# Mutations at the interface between a nanobody and a glutathione S-transferase

An arginine on a loop of this Actinomycetota glutathione S-transferase presents both a positive charge and a long flank for packing, near a phenylalanine on a helix. The binder facing this site is a 117-residue nanobody. All structures and outcomes here are computed, and no affinity has been measured.

Target sequence: MTTSTPILHITERSLWEAARARGTYEMSTRGRTLQEEGFIHCSTRAQLPRTAAFYEGVDDLVVLVVDPSRLDAPVKYEAAKPGGEEFPHVYGPIPVDAVVDVETWD

Starting nanobody: EVQLVESGGGLVQPGGSLRLSCAASGGTSNIHAMGWFRQAPGKEREFVAAILWFDGHTAYADSVKGRFTISADNSKNTAYLQMNSLKPEDTAVYYCAKYRGYEPEDWGQGTLVTVSS

In silico complex, binder last:
Amino acid sequence: MTTSTPILHITERSLWEAARARGTYEMSTRGRTLQEEGFIHCSTRAQLPRTAAFYEGVDDLVVLVVDPSRLDAPVKYEAAKPGGEEFPHVYGPIPVDAVVDVETWD
Amino acid sequence: EVQLVESGGGLVQPGGSLRLSCAASGGTSNIHAMGWFRQAPGKEREFVAAILWFDGHTAYADSVKGRFTISADNSKNTAYLQMNSLKPEDTAVYYCAKYRGYEPEDWGQGTLVTVSS
């Protein structure tokens, strides 16, 4: 199977399980929805440990492995300010079928 | 445009304590988190601690866990870094950052902390 570089999203298992029941995942940064943020914040594999720092002490975390080719919404690599580190942002819901693997984060 | 002003840096002996403050003013309605980074001479800026504005959840670099405590007063748009049990390797310029999402968006000008035996 040909894949583009996957993008990763760390989240709580309970949020993932709720998304599986609905068919789409719509949470972004911790405590904020897609609607509140405007996009779903994701990471490359190399970036993930820095994002995970915001989940220190939170139990039962998972990493959603997203195939960008299965997304309906655009993916944009963006920084918070010019010259900053660019992170993948998904500008719409992530269909559960776009999540090709779910890894445990510990 | 948000403005971040750090204070509280100085010279301290090993084992001593300092408390840093970072007051945010201007465009403060979009704060997701506030945090502290530090940069020693000849090294890259490194993460120290962050606090989520939404619920007060904290994150720390391993090198400071148990010694440093970040806290916030949302009514004053101010974050604090209590630094205890200071070591010479904590010597650095400490920068406050305002986060948008998980990324530092805006930075203060820094406050120097020197830990000298």

Numbering is sequential along each chain and follows no antibody scheme. The arginine and phenylalanine are target Arg30 and Phe54. Mutations are always in the binder, and each design is built on and compared with the incumbent, the best design so far.

## Arginine in place of His57

This CDR2 mutation is predicted to diminish binding. His57 lies against target Arg30, hydrogen-bonding to it and to the backbone of target Glu56. The mutant has no reliable pose, possibly because it brings a positive charge up to Arg30.

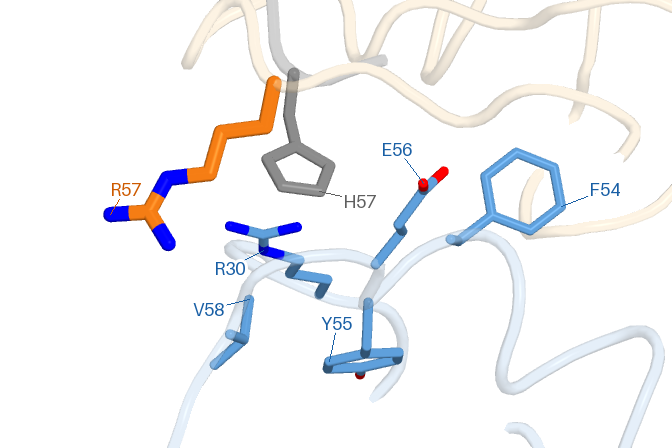
Arginine in place of His57 near target Arg30 and Glu56, with the old side chain gray, the new one orange and target residues blue. These views use one predicted model apiece and draw its polar contacts as dashes; some don't hold up in repeat predictions, and the text doesn't count them.

## Glutamine in place of Leu52 and Ala59

Predicted affinity decreases with these CDR2 mutations. Leu52 packs against target Arg30 and Phe54, and Ala59 against target Ala53. Polar amides may suit these contacts poorly, but the modelled pose is uncertain and neither mutation can be singled out.

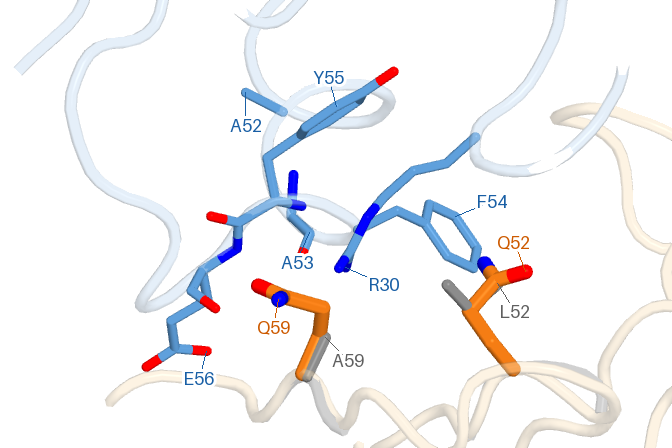
Glutamines in place of Leu52 and Ala59, overlaid on the earlier pose near target Arg30, Ala53 and Phe54.

## Phenylalanine in place of Tyr102

Removing this CDR3 hydroxyl is predicted to diminish binding. Tyr102 nestles among target Thr29, Arg30, His41, Thr51 and Phe54, and hydrogen-bonds to Tyr55 and the Arg30 backbone. Phenylalanine keeps the ring yet yields no dependable pose, suggesting that the hydroxyl helps anchor the loop.

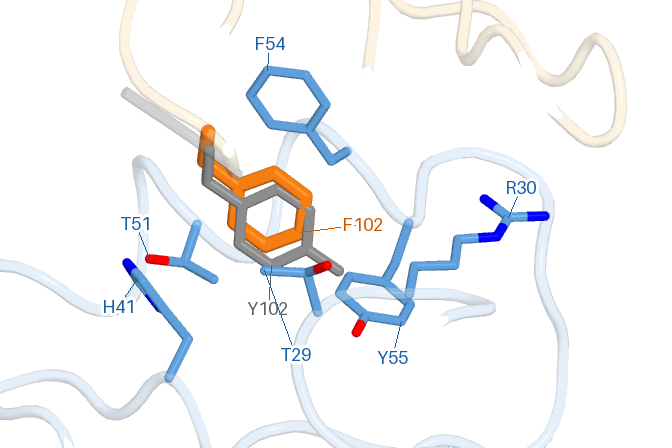
Phenylalanine in place of Tyr102, near target Arg30 and Tyr55.

## Histidine in place of Thr58

Predicted affinity is essentially unchanged. Either side chain at this CDR2 position only grazes target Glu56, so there is apparently little to gain or lose. The starting design remains the incumbent.

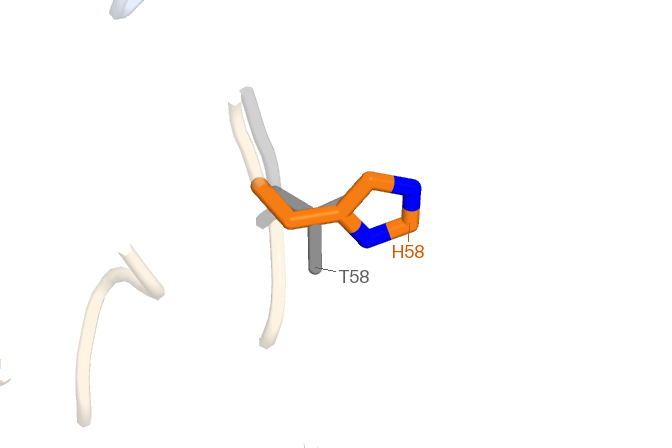
Histidine in place of Thr58, with no target residue near enough to draw.

## Methionine in place of Tyr102

With methionine here, predicted affinity decreases, and the binder cannot be placed with confidence. A flexible, nonpolar chain probably reproduces neither the ring's flat packing nor the hydrogen bonds to target Tyr55 and Arg30.

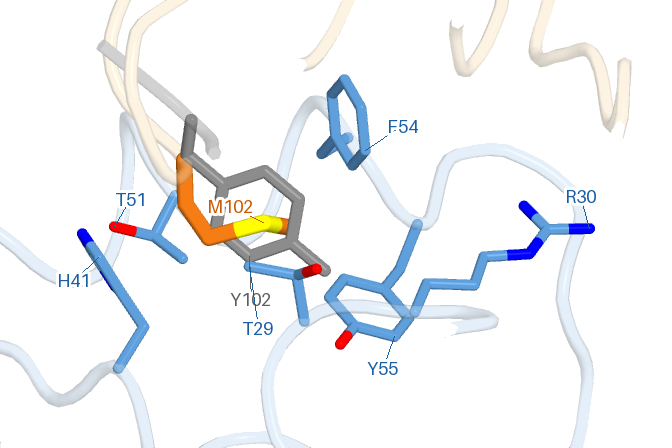
Methionine in place of Tyr102, near target Arg30, Phe54 and Tyr55.

## Serine in place of Arg100 and glutamine in place of Glu103

Together these CDR3 mutations leave predicted affinity about level. Position 100 trades a marginal contact with target Phe39 for one with Ala80. Gln103 keeps the packing on target Phe87, rests against His41 instead of hydrogen-bonding to it, and forms hydrogen bonds to His89 and the Glu78 and Glu85 backbones.

Binder His32 and Glu105, however, lose their hydrogen bonds to target Arg30 and Lys81, respectively. Gains and losses may cancel, and the incumbent stays.

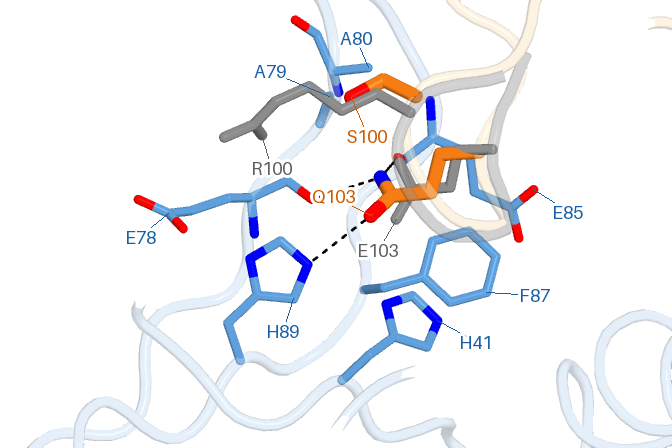
Serine in place of Arg100 and glutamine in place of Glu103, near target His41, Ala80, Phe87 and His89.

## Leucine in place of Ala33

This CDR1 mutation is predicted to boost binding. Alanine scarcely reaches target Phe54, whereas leucine packs against it, plausibly covering more of the nonpolar ring.

Elsewhere, binder Arg100 gains a hydrogen bond to target Tyr91, and the Gly101 backbone gains one to target Glu37. Binder Leu52 loses contact with target Phe54, and Glu105 loses its bond to target Lys81. The Leu33 design becomes the incumbent.

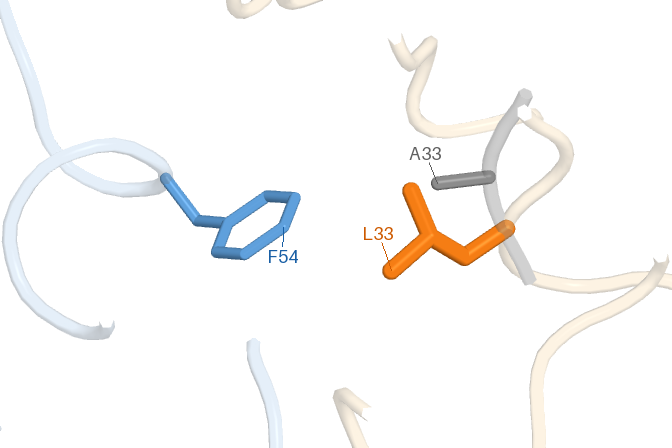
Leucine in place of Ala33, beside target Phe54.

## Threonine in place of Tyr102

Predicted affinity decreases sharply, and no convincing pose emerges. Threonine has a hydroxyl, but it is probably too short to reach the tyrosine's partners, target Tyr55 and the Arg30 backbone.

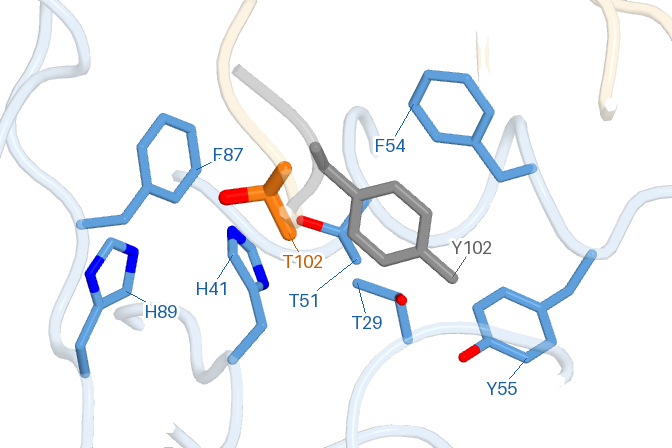
Threonine in place of Tyr102, overlaid on the earlier pose near target His41, Phe54 and Tyr55.

## Phenylalanine in place of Tyr102

Alongside Leu33, this mutation is predicted to diminish binding greatly. The pose is again uncertain, so the added packing on target Phe54 does not appear to compensate for the tyrosine's hydrogen bonds.

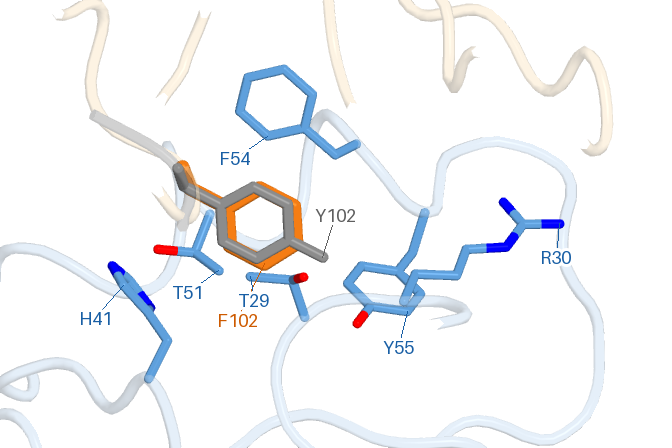
Phenylalanine in place of Tyr102, near target Arg30, Phe54 and Tyr55.

## Valine in place of Tyr102

A large decrease in predicted affinity follows, without a trustworthy pose. Valine lacks the hydroxyl and is likely too small to span the space lined by target Thr29, His41, Thr51, Phe54 and Tyr55.

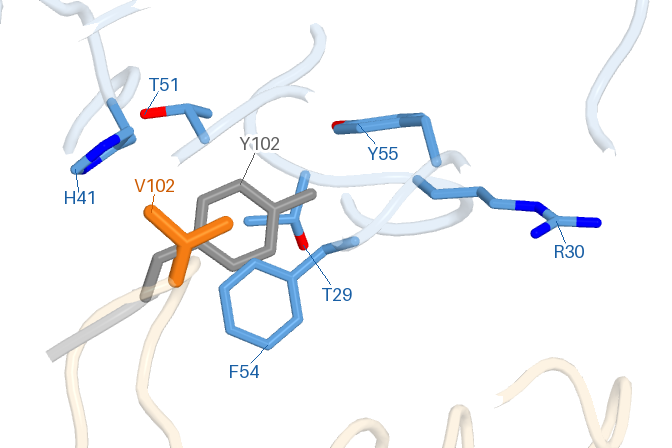
Valine in place of Tyr102, near target Thr29, His41 and Tyr55.

## Phenylalanine in place of Leu52

Predicted affinity increases greatly. In the incumbent, Leu52 packs only against target Arg30, while phenylalanine reaches both Arg30 and Phe54. An aromatic ring suits this gap, since it can lie against an arginine and another ring alike.

Binder Glu103 exchanges its hydrogen bond to target His41 for a salt bridge with Arg50, though it also nears the like-charged Glu85. Binder Glu105 regains its bond to target Lys81, and His32 loses its bond to the target Arg30 backbone. Phe52 joins Leu33 in the incumbent.

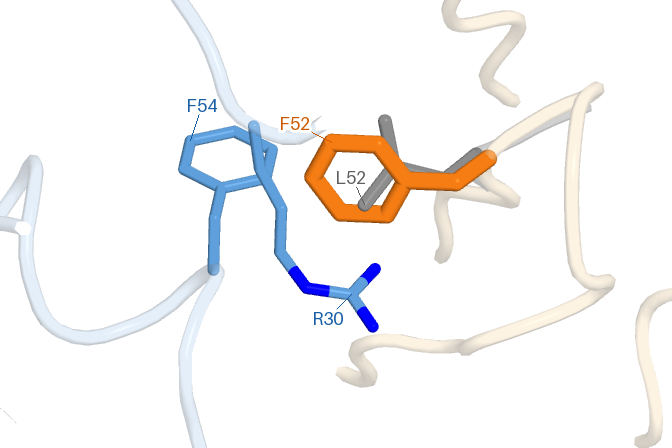
Phenylalanine in place of Leu52, beside target Arg30 and Phe54.

## Phenylalanine in place of Tyr102

With Phe52 present, predicted affinity still decreases steeply. This time the pose holds: the ring keeps its packing partners but loses the hydrogen bonds to target Tyr55 and the Arg30 backbone, which points to the hydroxyl.

Binder Phe47 gains contact with target Phe54, but CDR3 loses salt bridges to target Glu78 and Arg50 and a hydrogen bond to Lys81.

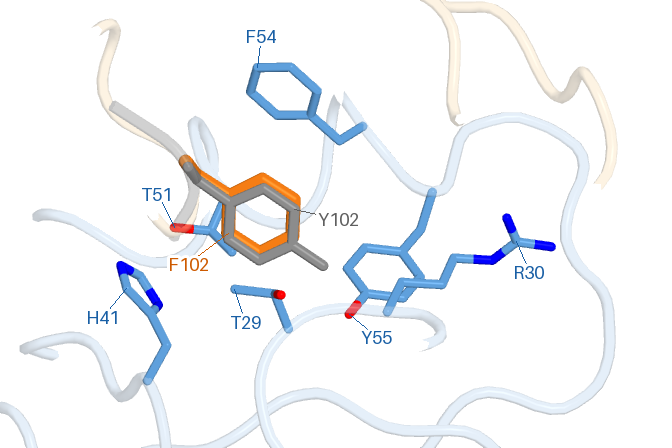
Phenylalanine in place of Tyr102, near target Arg30, His41 and Tyr55.

## Isoleucine in place of Leu33 and asparagine in place of Tyr102

The pair is predicted to diminish binding severely, and the pose is unresolved. Isoleucine reshapes a side chain that packs against target Phe54, while asparagine offers hydrogen bonding without tyrosine's reach. Earlier designs make position 102 the likelier cause, but isoleucine is not tested alone.

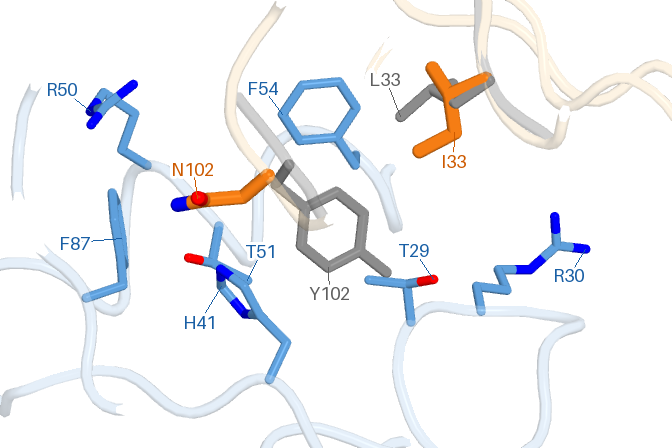
Isoleucine in place of Leu33 and asparagine in place of Tyr102, overlaid on the earlier pose near target Arg30, His41 and Phe54.

## Glutamate in place of Asn30 and leucine in place of Trp53

Predicted affinity increases with these mutations. Binder position 30, in CDR1, only brushes target Arg32 before and after, and position 53, in CDR2, makes no persistent contact. Binder Arg100 gains packing on target Ala80 but loses its salt bridge to Glu78, and hydrogen bonds to target Thr29 and Lys81 disappear.

These contacts do not explain the gain, and neither mutation can be credited alone. Both enter the incumbent.

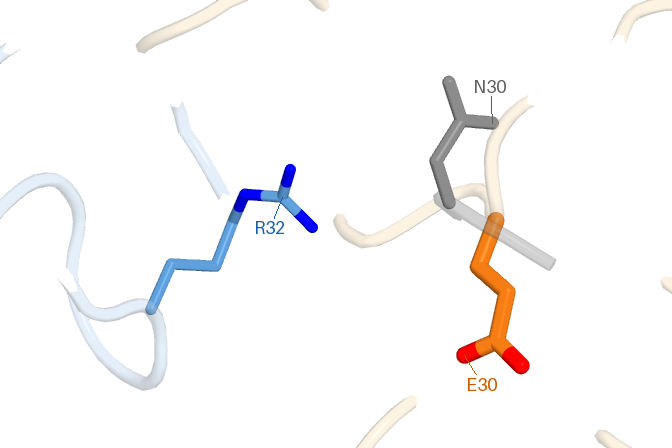
Glutamate in place of Asn30, near target Arg32.

## Arginine in place of Phe52

This mutation is predicted to diminish binding greatly, leaving no credible pose. It removes the ring between target Arg30 and Phe54 and probably sets a repelling charge beside Arg30.

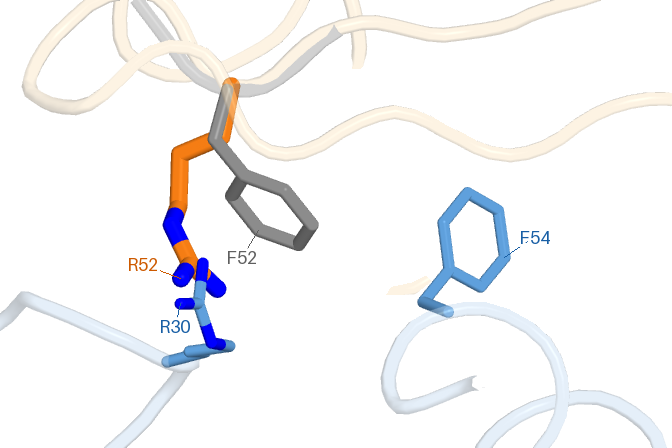
Arginine in place of Phe52, overlaid on the earlier pose near target Arg30 and Phe54.

## Phenylalanine in place of Tyr102

In the design carrying Glu30 and Leu53, predicted affinity decreases here too. The ring's packing survives, but the hydrogen bonds to target Tyr55 and Arg30 vanish, as does binder Arg100's contact with target Ala80. The hydroxyl thus seems to matter in every background tested.

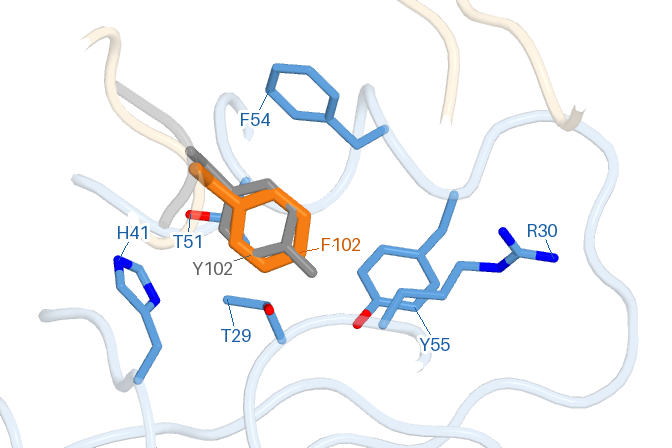
Phenylalanine in place of Tyr102, near target Arg30, Thr51 and Tyr55.

## Aspartate in place of His32

This CDR1 mutation is predicted to diminish binding. Aspartate retains histidine's packing on target Arg32 and adds a salt bridge to it, while binder Arg100 gains one to target Glu37. However, Arg100 leaves target Ala80, and binder Tyr102 loses its packing on target His41. The new ion pairs may be worth less than the packing they displace.

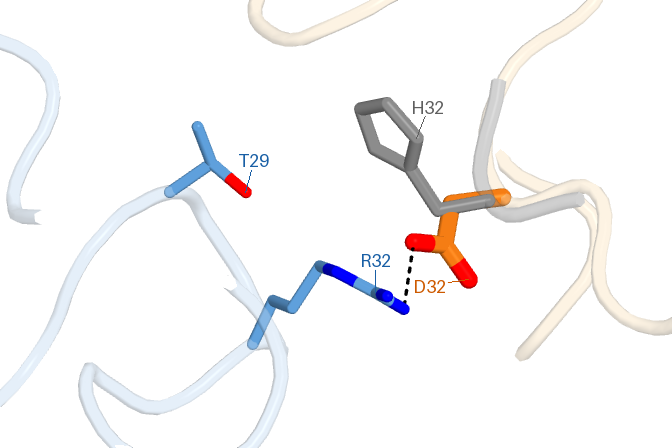
Aspartate in place of His32, near target Thr29 and Arg32.

## Asparagine in place of Asp55

Predicted affinity decreases sharply, and the pose becomes unreliable. Asp55, in CDR2, forms a salt bridge with target Arg30. Asparagine is similar in size but neutral, so the charge itself appears to be important.

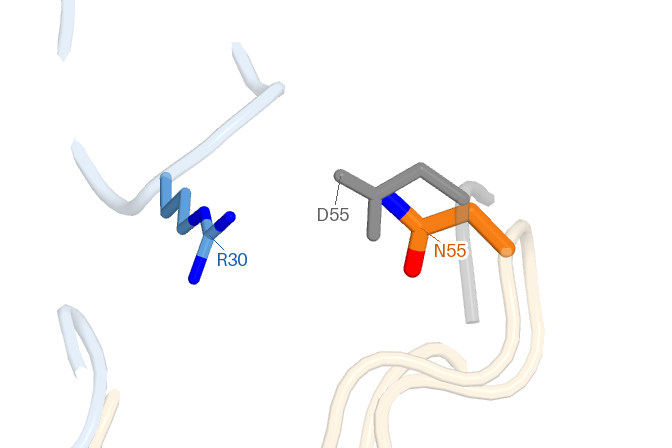
Asparagine in place of Asp55, beside target Arg30.

## Serine in place of Phe52 and asparagine in place of Asp55

These mutations are predicted to diminish binding strongly, with no well-defined pose. They remove both the ring against target Arg30 and Phe54 and the charge paired with Arg30. Asn55 alone already brings a large predicted loss, so serine's share is unknown.

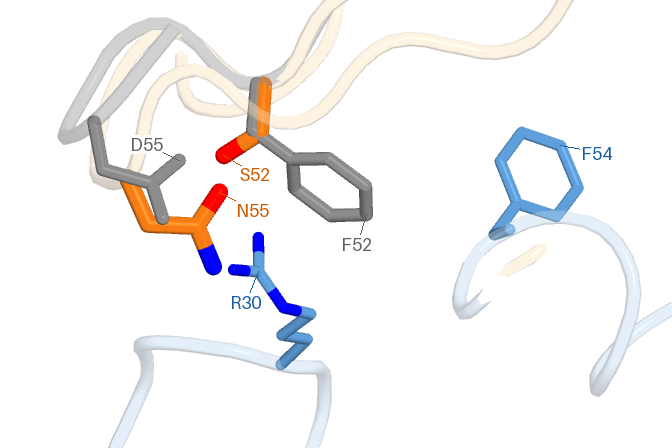
Serine in place of Phe52 and asparagine in place of Asp55, overlaid on the earlier pose near target Arg30 and Phe54.

## The final design and what the site favors

The best design carries glutamate in place of Asn30, leucine in place of Ala33, phenylalanine in place of Leu52 and leucine in place of Trp53. Its interface is modelled with confidence, and its predicted affinity is far above that of the starting nanobody.

Final nanobody: EVQLVESGGGLVQPGGSLRLSCAASGGTSEIHLMGWFRQAPGKEREFVAAIFLFDGHTAYADSVKGRFTISADNSKNTAYLQMNSLKPEDTAVYYCAKYRGYEPEDWGQGTLVTVSS

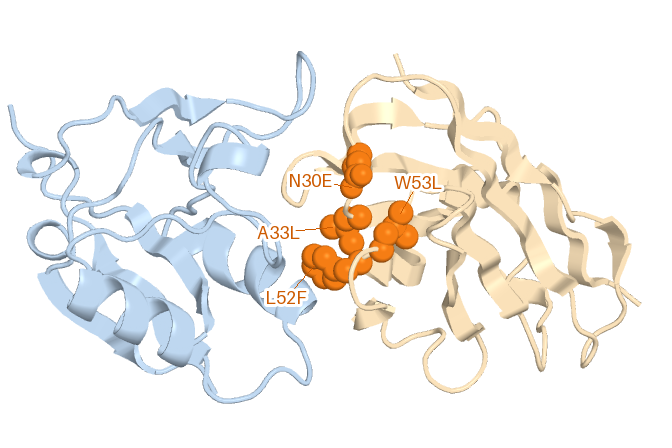
The final complex, with the target pale blue, the binder pale orange and side chains that differ from the start as orange spheres.

The predictions favor a binder built around target Arg30, Phe54 and Tyr55. Arg30 is best served by a negative charge at binder position 55 and an aromatic ring at 52, with His57 alongside. Target Phe54 favors nonpolar cover, supplied by that same ring and leucine at 33, with binder Ala50 and Tyr99 also touching it. Position 102 calls for tyrosine, whose ring fills the pocket and whose hydroxyl appears to secure target Tyr55 and the Arg30 backbone.

The edges seem more tolerant, accepting histidine at binder position 58 and the paired mutations at 100 and 103. The predictions argue against replacing Tyr102, neutralizing Asp55 or placing arginine at 52 or 57, beside target Arg30. They also disfavor aspartate at binder position 32, where an added salt bridge comes with lost packing elsewhere.